The site on this target, a response regulator receiver domain-containing protein from Paraburkholderia, poses a mixed chemical problem. Its helices expose alanines and leucines, which offer nonpolar surface to bury, but acidic and basic side chains lie close by and are costly to strip of water. A binder has to cover the first kind of surface while accommodating the second.

Target sequence: MTMTHTMPAIRVLLVDDNADATAALGTLLELEGHEVKRAQSGPDALSIVESFTPDVALIDITMPGMDGIELAQLLRLRAQCSQTKLVALTGYTDAASRFQTDERVFDCHLTKPLSLDDLADVMRRS

Starting minibinder, 89 residues: MSEISSEELIRRAEEMIEEFIKENPEEFGDYTVKFEMSAGRLAMFELTSNDGEKIYYLAVATKDKVEVINLPPDFVPLIKELIRRLARR

Modelled complex:
């Protein structure tokens, strides 16, 4: 955190079945001052949002079991998540373009590998 | 003593990773660990197999603990960028 410019702290939900991925990204976001909750599955994420209203949810859309698109649809149905910015994380830009219409539930998409600038952009309040 | 120094973080994390390699010889027996970079509460290590395969670990200092994370390949560039930015502060 710098003395000259500080992004407002926000609440972030990270959803990825890879615990190392949520730990790495969670560490980065916590160092930037955000409050982070980490979920390893869609059901975990749904349980977390019962008591935690995220400003941003970063969702890996390739999770096994409940895929990230299904989770995003379910989050849209939750009144307490009505203001939540839903961000899809994907590993392939070209492959993901085939499913863009199925991903309209997301407010934006980020392609891995992520950059600090891309993360700052999605964490910024408009 | 509220914060672990970078030197102490690196030393403790390297020991933890070396011990982990020893405890998992079927998976990691031919890997060697090398410190690569650090800044603030973060230290990154590169593990290299005899075949030249590389995997990365991130060590994170919290209060009086060291936590070690196996970095997924997709996150390695992001974390390197973070460490480089922290190093310039």
């Amino acid at each position: 955190m710098t003395m000259t410019h500080t992004m407002p702290a926000i609440r972030v939900l990270l959803v990825d079945d890879n615990a190392d991925a949520t730990a790495a990204l969670g560490t980065l976001l916590e160092l930037e001052g955000h409050e982070v909750k980490r979920a390893q599955s869609g059901p975990d994420a749904l349980s977390i949002v019962e008591s935690f209203t995220p400003d941003v949810a970063l969702i890996d859309i390739t999770m096994p079991g409940m895929d990230g698109i299904e989770l995003a649809q379910l989050l849209r149905l939750r009144a307490q998540c009505s203001q939540t910015k839903l961000v899809a994380l994907t590993g392939y830009t070209d492959a993901a373009s085939r499913f863009q219409t199925d991903e309209r539930v997301f407010d934006c998409h980020l392609t891995k590998p992520l950059s600090l600038d891309d993360l700052a952009d999605v964490m910024r309040r408009s | 003593m509220s914060e672990i120094s970078s030197e102490e973080l690196i030393r403790r994390a390297e020991e933890m990773i070396e011990e982990f390699i020893k405890e998992n010889p079927e998976e990691f027996g031919d890997y060697t660990v090398k410190f690569e970079m650090s800044a603030g509460r973060l230290a990154m290590f590169e593990l290299t197999s005899n075949d030249g395969e590389k995997i990365y670990y991130l060590a994170v200092a919290t209060k009086d603990k060291v936590e070690v994370i196996n970095l997924p390949p997709d996150f390695v560039p992001l974390i390197k960028e973070l460490i480089r930015r922290l190093a310039r502060r």

Every structure and every effect on binding described here is computed rather than measured.

In the starting design, the binder's strands set L42 against target L31, V60 against target T27, and I69 against target D20 and A23. A loop carrying P72 leads into the binder's second helix, where D74, F75, L78, E81, L82 and R85 face the target. This design is the current lead at the outset, and all mutations are made in the binder.

## Variant 1: L82N

L82N appears to have essentially no effect on predicted binding. Asparagine at this position in the second helix still lies against target L28 and L116, while binder D74 gains a salt bridge to target K112 and binder I79 reaches target L28. The position evidently tolerates a polar amide, but the mutation is not kept.

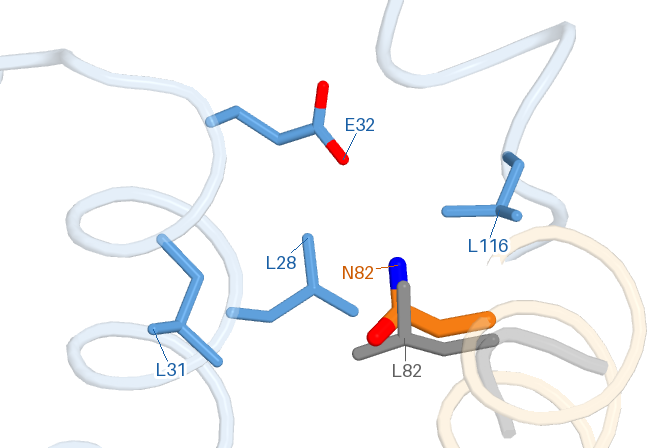
L82N beside target L28, L31, E32 and L116, with the old side chain gray, the new one orange and target residues blue. Throughout, dashed lines are the polar contacts of just the one model drawn; the discussion ignores those that don't recur across predictions.

## Variant 2: L78V and E81L

Following L78V and E81L, the complex is predicted to be far less stable. In the second helix, L78 nestles among target L28, L114, S115, L116 and L119, and the shorter valine no longer reaches L114 or L119. Leucine at 81 still touches target L116 but cannot reproduce glutamate's hydrogen bond to that residue's backbone. Either loss could be responsible.

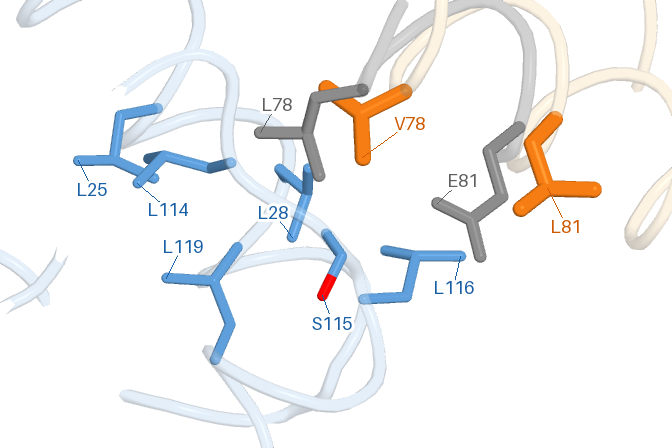
L78V and E81L with target L25, L28, L114, S115, L116 and L119.

## Variant 3: T62R

The T62R variant is predicted to be a stronger binder than the current lead. Threonine on the third strand has no lasting contact with the target, whereas arginine reaches across to hydrogen-bond with target T27 and form a salt bridge with target E30. Binder D74 also pairs with target K112. These gains presumably outweigh the nearby positive charge of target R38, and this variant becomes the current lead.

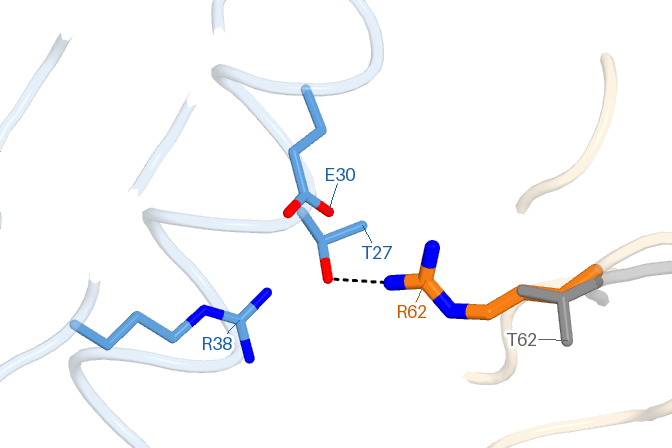
T62R with target T27, E30 and R38.

## Variant 4: E81I and R85E

Together, E81I and R85E appear to impair predicted binding severely. Isoleucine gives up the hydrogen bond to the backbone of target L116. One helical turn along, R85 rests on target L116 and pairs with target D117, but glutamate keeps neither contact, plausibly because the aspartate repels it. The salt bridge from binder D74 to target K112 goes too, and the blame cannot be divided between the mutations.

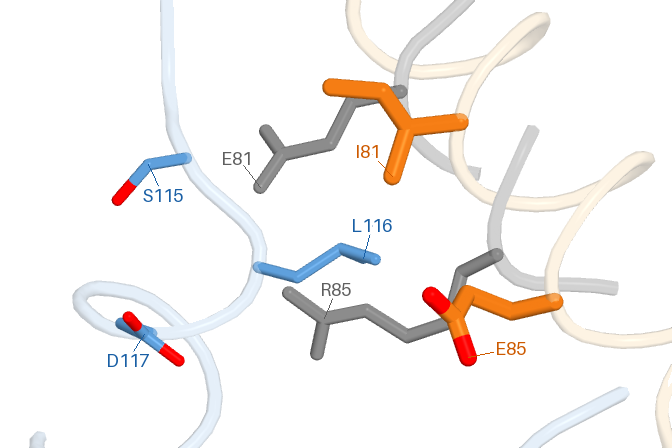
E81I and R85E with target S115, L116 and D117.

## Variant 5: R62Y and R85Y

Following R62Y and R85Y, the modelled complex is much less stable. Tyrosine at 62 only grazes target T27 and E30, and tyrosine at 85 touches target L116 without the salt bridge to D117. Neutral aromatic bulk seems a poor substitute for arginine at one or both positions.

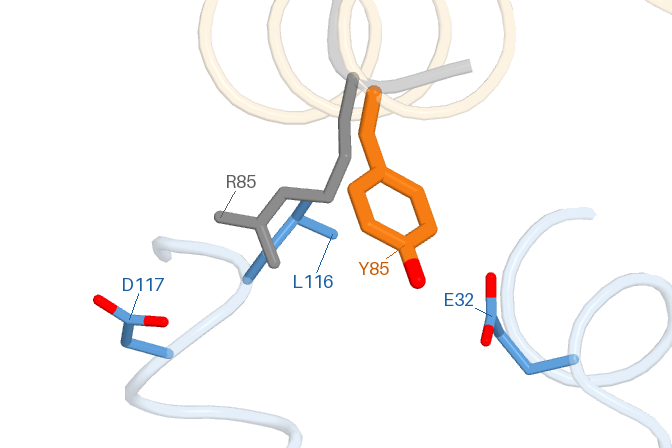
R85Y with target E32, L116 and D117.

## Variant 6: Y57K and E81Q

The variant with Y57K and E81Q is predicted to be a far weaker binder than the current lead. In the lead, Y57 on the third strand makes no consistent target contact, while E81 hydrogen-bonds to the backbone of target L116. The variant cannot be placed reliably on the target, so its contacts offer no explanation.

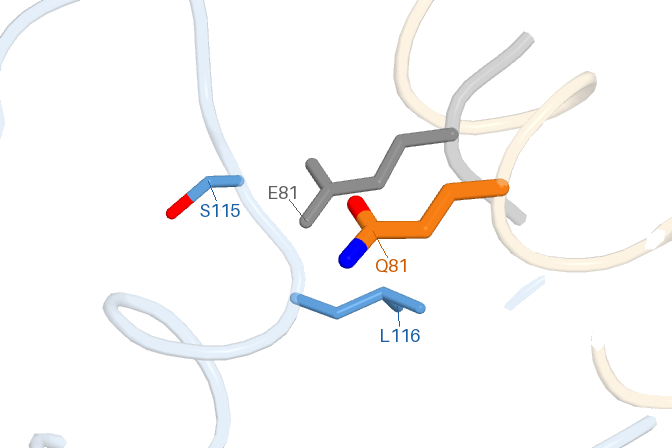
E81Q with target S115 and L116.

## Variant 7: P72S

P72S appears to weaken predicted binding greatly. The loop proline sits against target D20 and A21, and serine holds on to neither. Proline also restricts the backbone, so the loss may reflect both missing contact and a looser approach to the second helix.

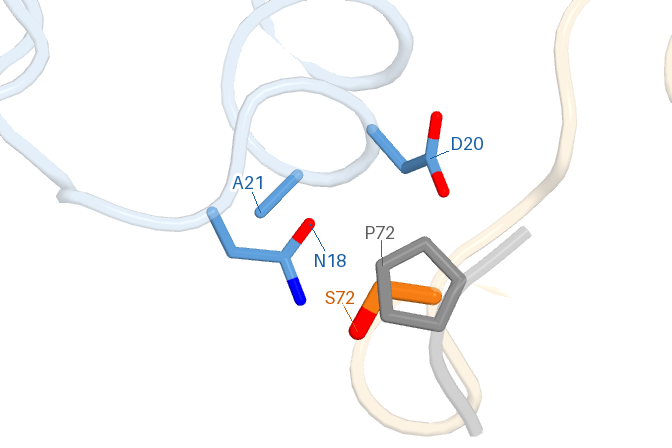
P72S with target N18, D20 and A21.

## Variant 8: L42M and R85H

Following L42M and R85H, the complex is expected to be far less stable. Methionine on the second strand preserves leucine's contact with target L31. Histidine, shorter than arginine and mostly uncharged, stays against target L116 but loses the salt bridge to D117. That is a plausible cause, although a cost from methionine cannot be excluded.

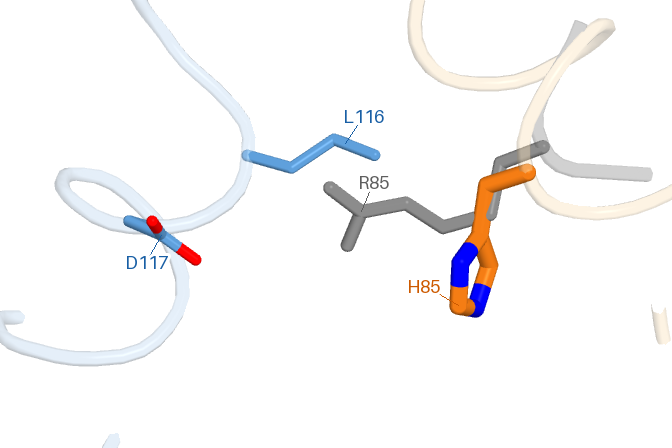
R85H with target L116 and D117.

## Variant 9: V60Y and E81T

The variant with V60Y and E81T is computed to be a much weaker binder than the current lead. Tyrosine on the third strand touches target L31 as well as T27, but threonine loses the hydrogen bond to the backbone of target L116. Binder R62 also loses its hydrogen bond to target T27, and binder D74 its salt bridge to target K112. Broader packing apparently fails to repay these polar losses.

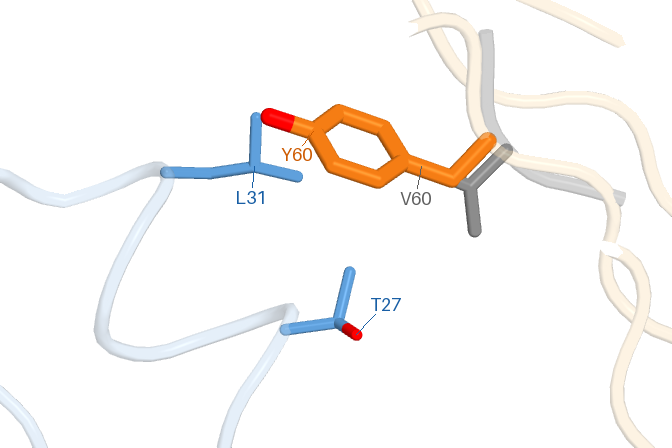
V60Y with target T27 and L31.

## Variant 10: R41Q and L82Q

R41Q and L82Q together appear to improve predicted binding. Loop position 41 only brushes target L31, before and after. Glutamine at 82 retains leucine's contacts with target L28 and L116 and adds a hydrogen bond to target E32, which suits a boundary between nonpolar and acidic surface. Neither mutation can be credited alone, and both join T62R in the current lead.

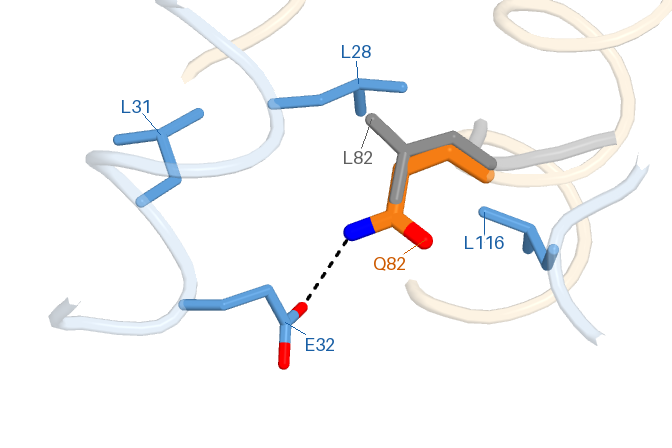
L82Q with target L28, L31, E32 and L116.

## Variant 11: D74N and Q82D

Following D74N and Q82D, the predicted complex is far less stable. No trustworthy bound arrangement emerges, so we can reason only from the lead. Asparagine removes the charge that pairs with target K112, and aspartate would put a negative charge near target E32. Either could be harmful.

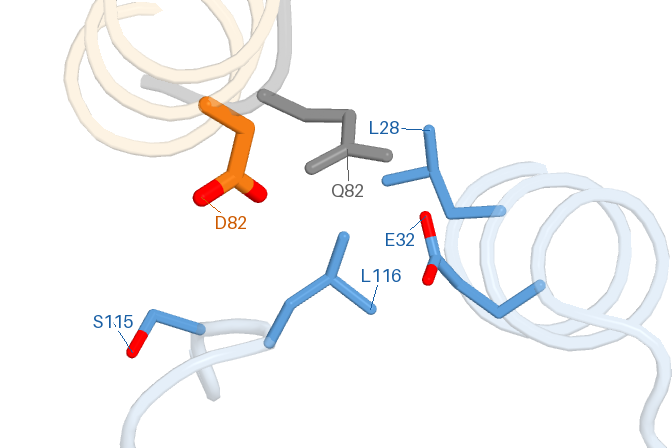
Q82D with target L28, E32, S115 and L116.

## Variant 12: F75L

The F75L variant is about equal to the current lead in predicted binding and is not kept. Phenylalanine in the second helix covers target A21, A24 and L25, whereas leucine retains only A21. Binder I69 picks up target D20 and A24, which may compensate for the missing ring.

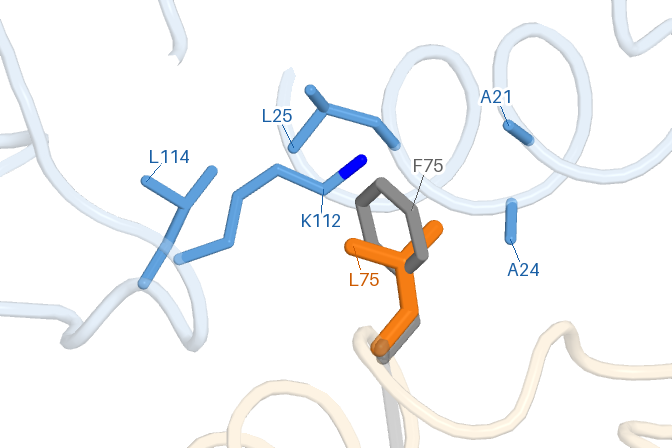
F75L with target A21, A24, L25, K112 and L114.

## Variant 13: E81Q

E81Q appears to leave predicted binding unchanged, so the lead stands. Glutamine preserves both the contact with target L116 and the hydrogen bond to its backbone, suggesting that the charge is dispensable. This points toward Y57K, alone or in combination, as the trouble in variant 6, although the lead has changed since then.

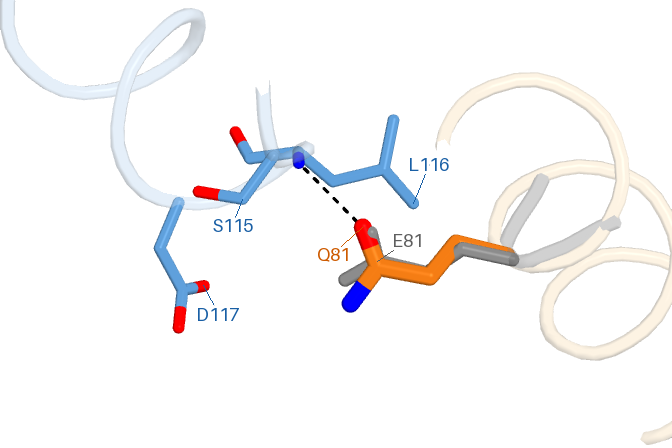
E81Q with target S115, L116 and D117.

## Variant 14: D64S and E81Q

Following D64S and E81Q, the modelled complex is about equally stable. Loop position 64 has no persistent target contact with either side chain, and glutamine at 81 again bonds to the backbone of target L116. Neither mutation is carried forward.

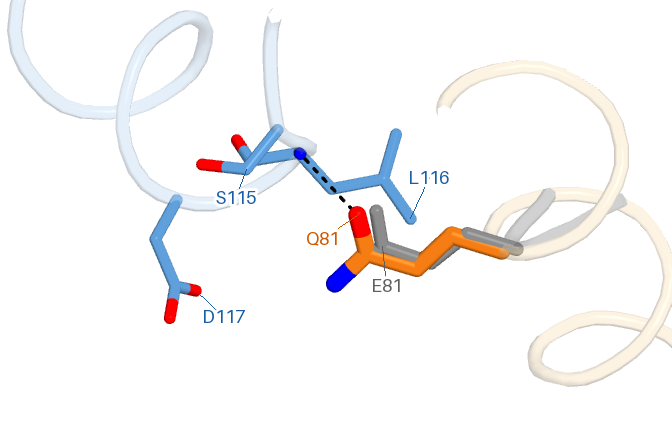
E81Q beside target S115, L116 and D117.

## Variant 15: L71M

The L71M variant is predicted to be a weaker binder than the current lead. Leucine in this loop skims target A24, while methionine makes fuller contact with it. The contacts do not explain the decline, a reminder that touching more of the target need not help.

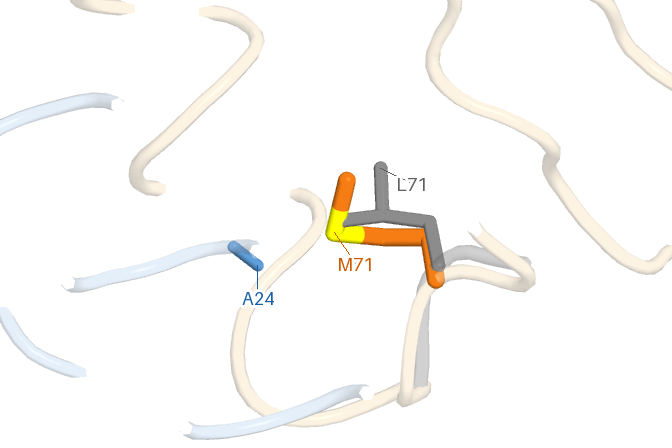
L71M with target A24.

## Variant 16: E81Q and Q82N

E81Q and Q82N together appear to make no real difference to predicted binding, and neither is kept. Position 81 maintains its hydrogen bond to the target backbone. The shorter asparagine at 82 still meets target L28 and L116 but loses the hydrogen bond to target E32, which cautions against crediting that bond alone for variant 10.

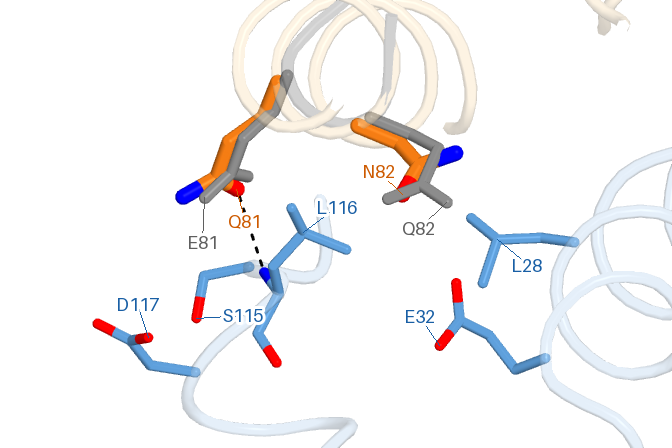
Q82N and E81Q with target L28, E32, S115, L116 and D117.

## Variant 17: R62K and N70E

Following R62K and N70E, the complex is predicted to be less stable. Lysine keeps the salt bridge to target E30 but loses arginine's hydrogen bond to target T27. On the fourth strand, N70 scarcely meets target D20, and glutamate brings a like charge close to it. The lost bond, the repulsion or both may account for the result.

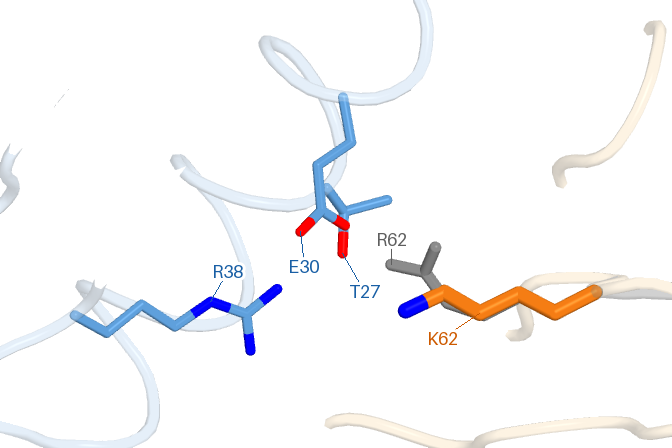
R62K with target T27, E30 and R38.

## What the predictions favor

The best design overall is variant 10, which carries R41Q, T62R and L82Q. It is predicted to bind better than the starting design, and its interface is modelled with confidence.

Final sequence: MSEISSEELIRRAEEMIEEFIKENPEEFGDYTVKFEMSAGQLAMFELTSNDGEKIYYLAVARKDKVEVINLPPDFVPLIKEQIRRLARR

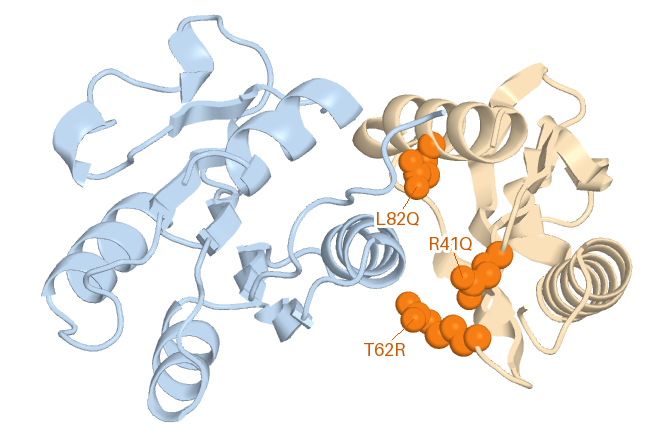
The whole final complex, with the target pale blue, the binder pale orange and the side chains changed by R41Q, T62R and L82Q as orange spheres.

The predictions favor a nonpolar center with polar partners around it. In the binder, that means proline at 72 against target D20 and A21, and probably a full-length leucine at 78 among the target's leucines. Binder L42, V60 and I69 supply further packing, and position 75 accepts phenylalanine or leucine.

At the rim, the clearest gain comes from arginine at binder position 62, which engages target T27 and E30. Position 81 suits glutamate or glutamine, both able to bond to the backbone of target L116, and position 82 accommodates a neutral amide. Binder D74, facing target K112, and R85 seem worth keeping, although neither is changed alone and R85 contacts target L116 without its salt bridge in the final model.

The predictions disfavor serine at binder position 72 and methionine at 71. With less certainty, since the evidence comes from paired mutations, they also argue against lysine at 57, side chains at 81 that give up the backbone hydrogen bond, and new negative charges beside target D20, E32 or D117.